# Editing a nanobody against a flavin reductase-like domain-containing protein

Target sequence: MKIEVRSNHTRIIHPKHTYLVTSISKDGKGNVCAVAWASPVSHDPPLLMIALQHGHKTTANIKETGIFTINIPSYKLRDQVIAAGTRSGWDVDKIETIPLTFKEGKTGCPVIEECIGWVECTVRDRYRCGDHTVFVGEVISTMAEETHWKGYWDNPEILLHYGGDQFGMGKKT

Starting nanobody: QVQLVESGGGLVQVGGSLRLSCVVSGSTISGRAIGWYRQAPGKRREMVADILTDDELAYAGSVKGRFTISRDNAKKTSYLQMNNVKPEDTGVYYCRLINKGVYWGQGTQVTVSS

The site on this flavin reductase-like domain-containing protein consisted mostly of strands and loops. It included hydrophobic target residues such as Ile67 and Ile140, and charged ones such as Lys26, Glu104 and Lys106. The nanobody met it with all three CDR loops and part of its framework.

All structures and binding effects here came from computation rather than experiment. Numbering is sequential along each chain, not by an antibody scheme. Each mutant was compared with the parent sequence, meaning the best design up to that point.

## Leu52→Asp

Leu52→Asp in CDR2 was predicted to be strongly deleterious. Leucine had rested against target Lys106, Thr107 and Ile140, whereas the mutant could not be placed reliably. Aspartate probably removed useful hydrophobic contact and brought a charge that was costly to bury.

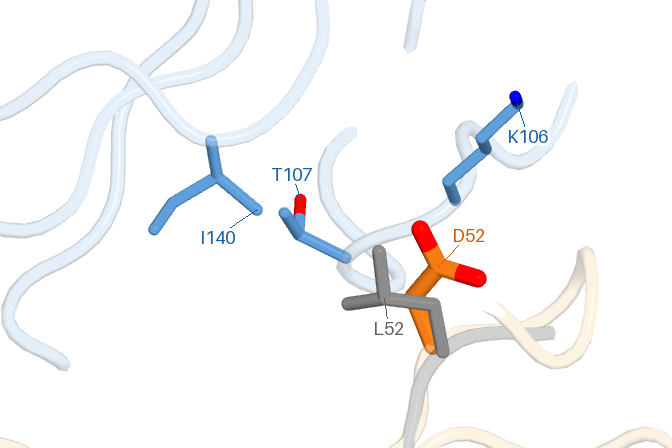
Leu52→Asp is overlaid on the parent pose near target Lys106, Thr107 and Ile140, with the old side chain gray, the new one orange and target residues blue. Each close-up shows one of several predicted models, with close polar atoms joined by dashes; a bond that most other predictions lack is treated as absent in the text.

## Asp50→Trp

The predicted effect of Asp50→Trp in CDR2 was positive, and this mutant became the parent sequence. Aspartate had made no lasting contact, but tryptophan reached target Ile67 and Thr107, plausibly covering nonpolar surface with its ring. Binder Tyr37 and Arg96 gained hydrogen bonds to target Thr122 and the Thr65 backbone, respectively, while packing by binder Ala58 and Ile98 loosened.

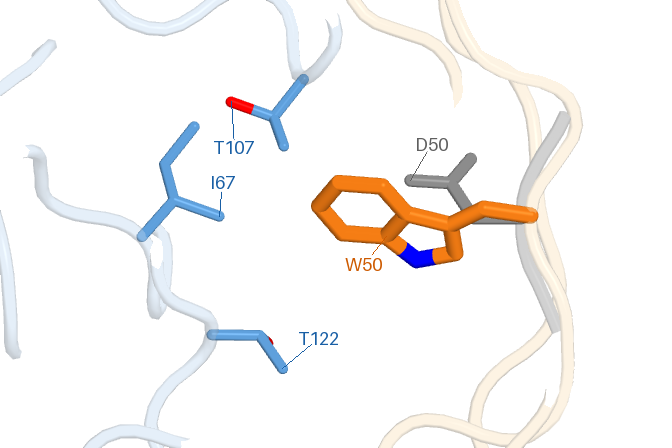
Asp50→Trp is shown with target Ile67, Thr107 and Thr122.

## Arg32→Pro/Leu52→Phe/Gly101→Ala

Arg32→Pro/Leu52→Phe/Gly101→Ala, one edit per CDR, had a large negative predicted effect. Arg32 had formed a salt bridge with target Glu104, Leu52 had lain against target Lys106 and Ile140, and Gly101 had grazed the target around Asp27. No dependable pose emerged. Lost charge pairing, backbone restriction or crowding could each have contributed.

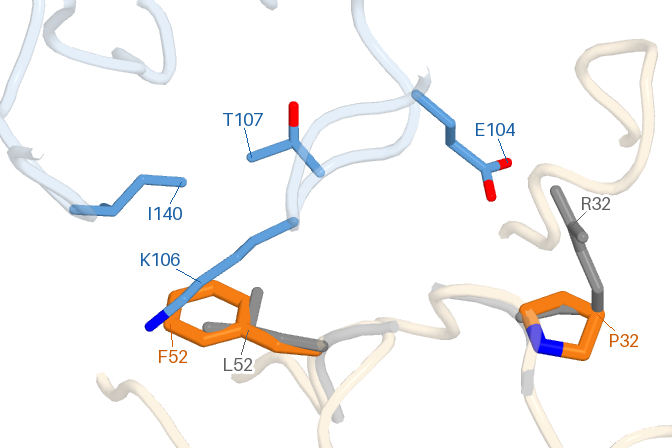
Leu52→Phe and Arg32→Pro appear with target Glu104, Lys106, Thr107 and Ile140.

## Ala33→Leu/Trp50→His/Asp54→Trp

Ala33→Leu/Trp50→His/Asp54→Trp, in CDR1 and CDR2, was predicted to be roughly neutral, so the parent sequence stayed. The nanobody adopted a different pose. Positions 33 and 50 gave up packing on target Thr107 for faint contacts around Thr65. Position 54 exchanged its salt bridge with target Lys106 for packing against Lys63, Val123 and Arg126, which may have offset the losses.

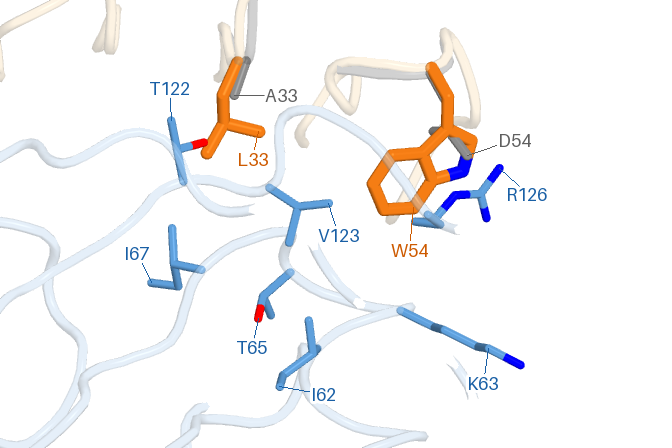
Asp54→Trp and Ala33→Leu are drawn near target Lys63, Thr65, Val123 and Arg126, with the old binder overlaid on the new pose.

## Ile98→Val

Ile98→Val in CDR3 was predicted to be beneficial and was carried forward. Isoleucine had only brushed target Ile67, Thr107 and Gly108, while valine settled against Gly108. Being one carbon smaller, it perhaps fitted better against the backbone that glycine leaves exposed.

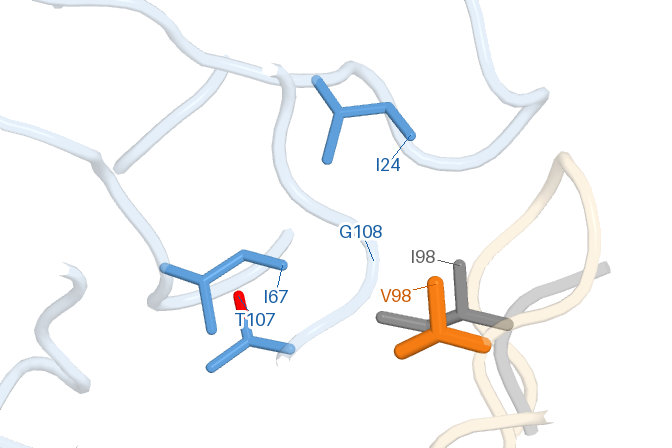
Ile98→Val is shown with target Ile24, Ile67, Thr107 and Gly108.

## Gly101→Thr

For Gly101→Thr in CDR3, the predicted effect was negative. Threonine replaced glycine's light contacts with packing on target Lys26 and hydrogen bonds to the Ser25 and Lys26 backbone, and binder Arg44 gained a salt bridge to target Asp125. However, the binder lost Arg32's salt bridge to target Glu104, Trp50's packing on Ile67 and Val102's backbone hydrogen bond to Lys26. These losses apparently outweighed the gains.

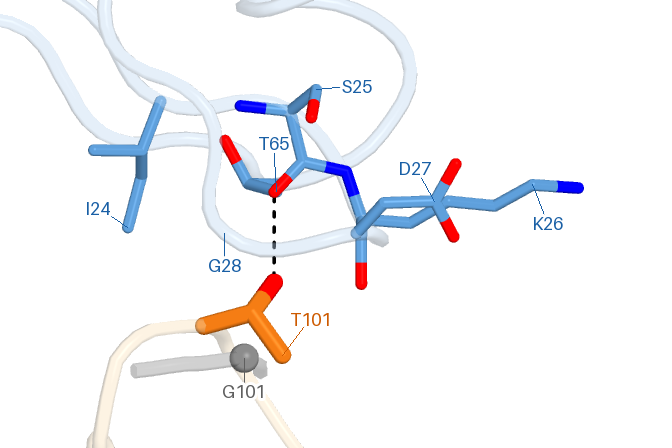
Gly101→Thr appears beside target Ser25, Lys26, Asp27 and Gly28.

## Glu56→Trp

Glu56→Trp in CDR2 had a strongly negative predicted effect. Glutamate had formed a salt bridge with target Lys106, and tryptophan found no stable partner. This suggested that charge pairing mattered more here than hydrophobic bulk.

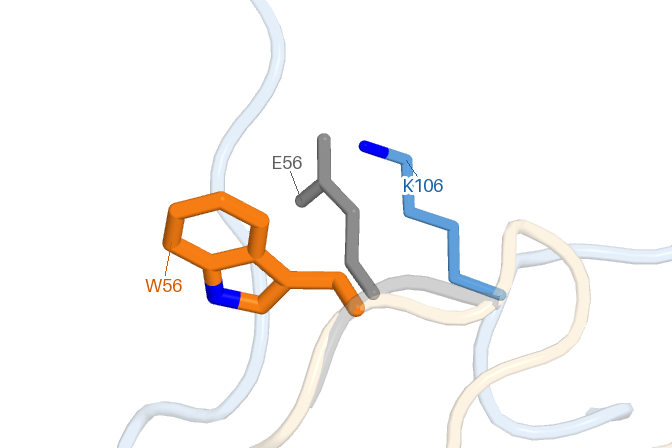
Glu56→Trp is drawn with target Lys106.

## Ala33→Tyr/Thr53→Tyr/Val102→Gln

Ala33→Tyr/Thr53→Tyr/Val102→Gln, spanning all three CDRs, was predicted to be highly deleterious. Ala33 had sat against target Thr107, Thr53 had hydrogen-bonded to the target backbone at Gly105 and Lys106, and Val102 had contacted target Lys26 and Thr65. The mutant's placement was uncertain. The tyrosines may have crowded a close-fitting region, though no single edit could be blamed.

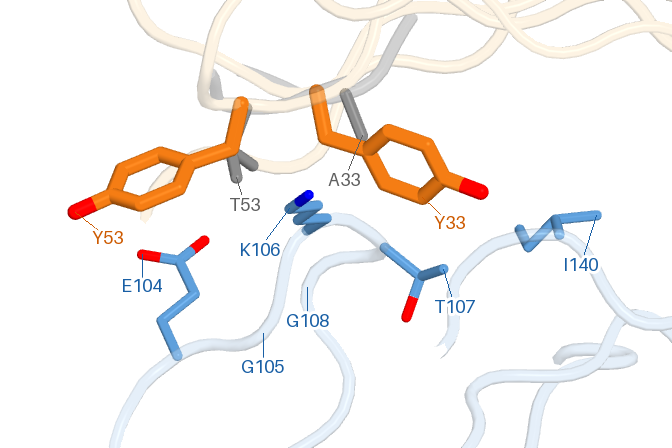
Thr53→Tyr and Ala33→Tyr appear with target Glu104 through Gly108 and Ile140.

## Thr53→Glu

The predicted effect of Thr53→Glu in CDR2 was strongly negative. Threonine had lain against target Lys106, with a hydrogen bond joining their backbones, but glutamate yielded no convincing complex. Its greater length, or its charge near target Glu104, may have prevented that close approach.

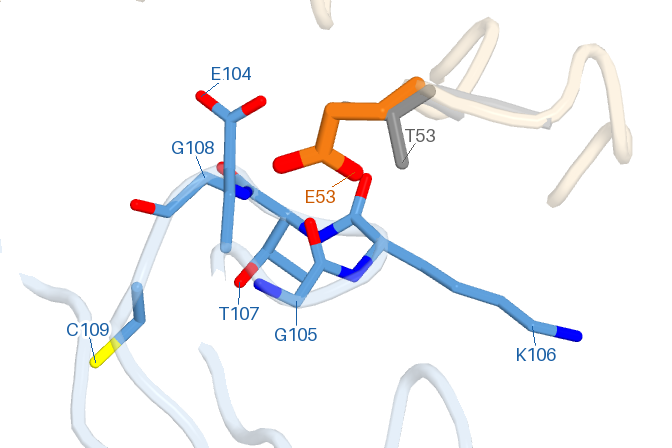
Thr53→Glu is overlaid on the parent pose beside target Glu104 through Cys109.

## Leu57→Ala/Ala58→Val/Gly101→Thr

Leu57→Ala/Ala58→Val/Gly101→Thr was predicted to be beneficial, and all three edits entered the parent sequence. In CDR2, position 57 still lacked a steady contact and position 58 still only grazed target Ile140. In CDR3, Thr101 again bonded to the target backbone at Ser25 and Lys26.

Framework Met47 gained packing on target Ile140, while framework Arg44 paired with target Asp125, giving up a hydrogen bond and a like-charge approach to Arg126. Binder Thr53 lost its bond to target Gly105. Since Gly101→Thr alone had been unfavorable, one or both CDR2 edits apparently changed the balance, although their own contacts did not reveal how.

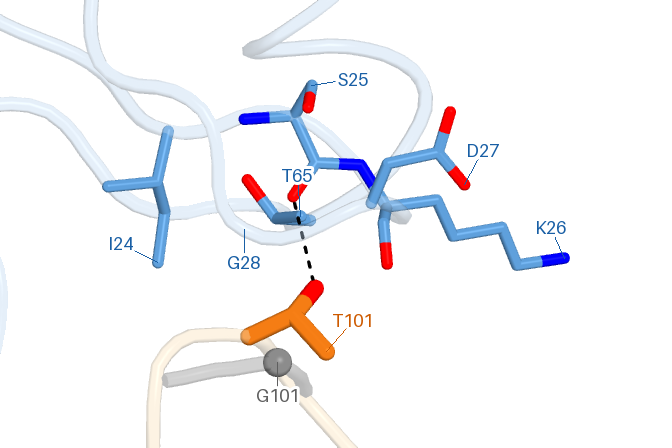
Gly101→Thr is shown with target Ile24 through Gly28 and Thr65.

## Val98→Ile

Val98→Ile, restoring the original CDR3 residue, had a large negative predicted effect. Valine had packed against target Ile67 and Gly108, which isoleucine merely skimmed. Binder Thr101 gained contact with target Asp27 but lost its Ser25 bond and Lys26 packing, and binder Met47 lost its packing on target Ile140. One extra carbon seemed enough to disturb the wider fit.

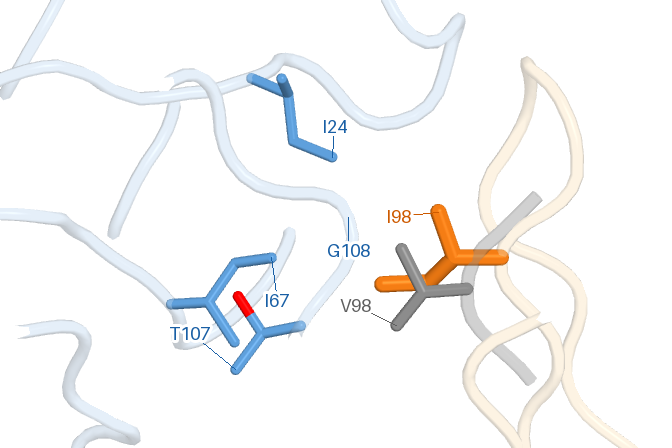
Val98→Ile appears with target Ile24, Ile67, Thr107 and Gly108.

## Val58→Leu

Val58→Leu in CDR2 was predicted to be severely deleterious. Valine had lightly touched target Ile140, and with leucine no reliable pose was found. The longer side chain may have fitted poorly, but so slight a contact did not explain the size of the effect.

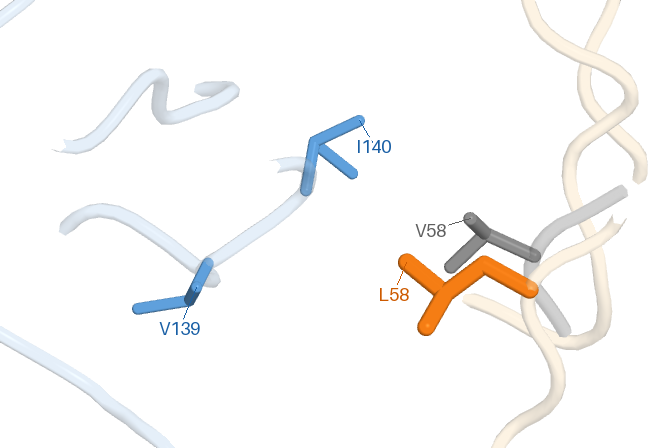
Val58→Leu is drawn beside target Val139 and Ile140.

## Arg32→Glu

For Arg32→Glu in CDR1, the predicted effect was strongly negative. Arginine made only marginal contact with target Glu104 in this parent sequence, but glutamate placed a like charge close to it. Repulsion probably outweighed a new backbone hydrogen bond between binder Lys100 and target Gly28.

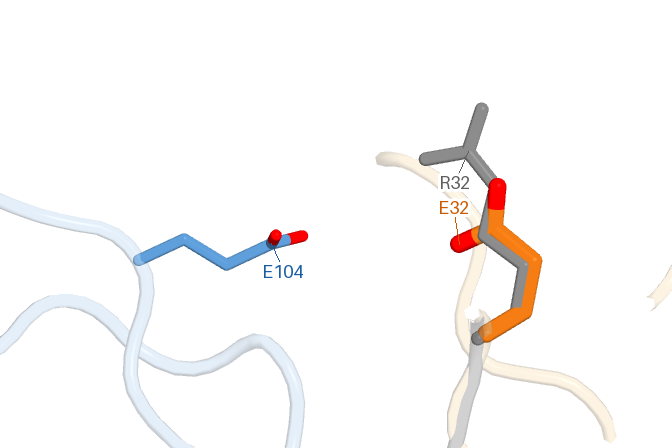
Arg32→Glu is shown with target Glu104.

## Trp50→Phe/Thr53→Gln/Thr101→Gln

Trp50→Phe/Thr53→Gln/Thr101→Gln, in CDR2 and CDR3, was predicted to be strongly deleterious. Trp50 had covered target Ile67, Thr107 and Ile140, and both threonines had hydrogen-bonded to the target backbone. The mutant could not be positioned with confidence. A smaller ring or longer polar side chains might have spoiled the fit, but their effects were not separated.

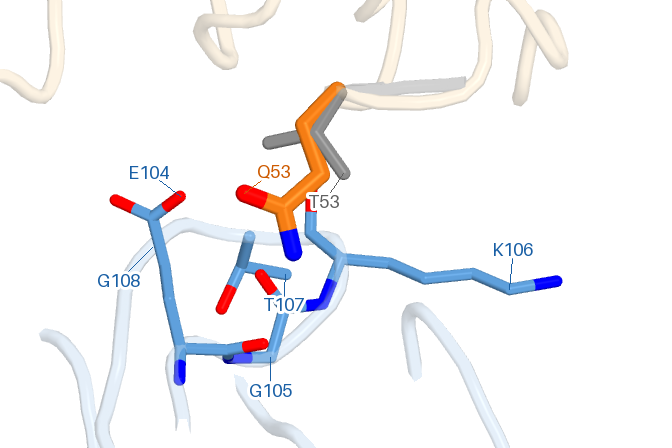
Thr53→Gln is overlaid on the parent pose near target Glu104 through Gly108.

## Val58→Thr

Val58→Thr in CDR2 had a negative predicted effect. Both residues only brushed target Ile140, though binder Arg44 lost its packing against target Asp125. Threonine resembles valine with a hydroxyl replacing one methyl, so the result hinted at a preference for a nonpolar side chain.

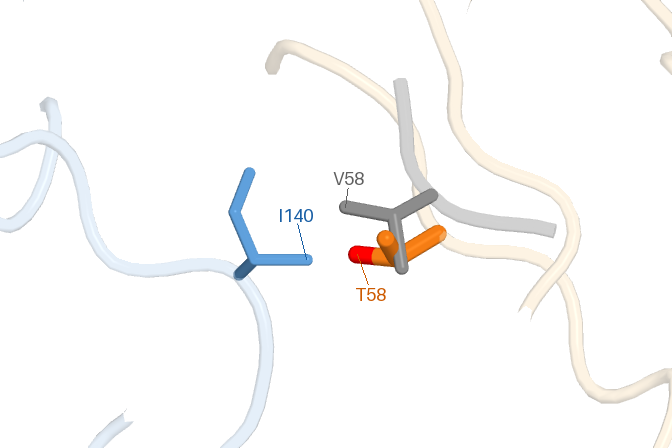
Val58→Thr appears with target Ile140.

## The final design

The best design carried Asp50→Trp/Leu57→Ala/Ala58→Val/Ile98→Val/Gly101→Thr. Together these edits were predicted to be strongly beneficial relative to the start, and the interface was modelled with confidence.

Final sequence: QVQLVESGGGLVQVGGSLRLSCVVSGSTISGRAIGWYRQAPGKRREMVAWILTDDEAVYAGSVKGRFTISRDNAKKTSYLQMNNVKPEDTGVYYCRLVNKTVYWGQGTQVTVSS

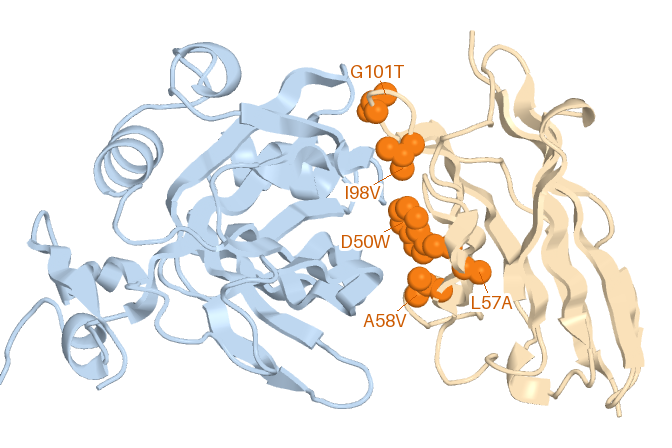
The final complex shows the target in pale blue, the binder in pale orange and the changed side chains as orange spheres.

## What this target wants from a binder

The predictions favored hydrophobic cover over target Ile67, Thr107, Gly108 and Ile140, supplied by binder Met47, Trp50, Leu52 and a compact Val98. Around this patch, they favored acidic binder residues at 54 and 56 for target Lys106, and Arg44 for target Asp125. Binder Thr53 and Arg96 supplied hydrogen bonds to the target backbone, and Tyr37 one to target Thr122. Binder Thr101 added further backbone bonds but was favored only alongside Ala57 and Val58.

On the binder, the predictions argued against acidic residues at 32, 52 and 53, tryptophan at 56, leucine or threonine in place of Val58, and isoleucine at 98. Every mutant with a larger residue at 53 fared poorly, although only glutamate was tried alone.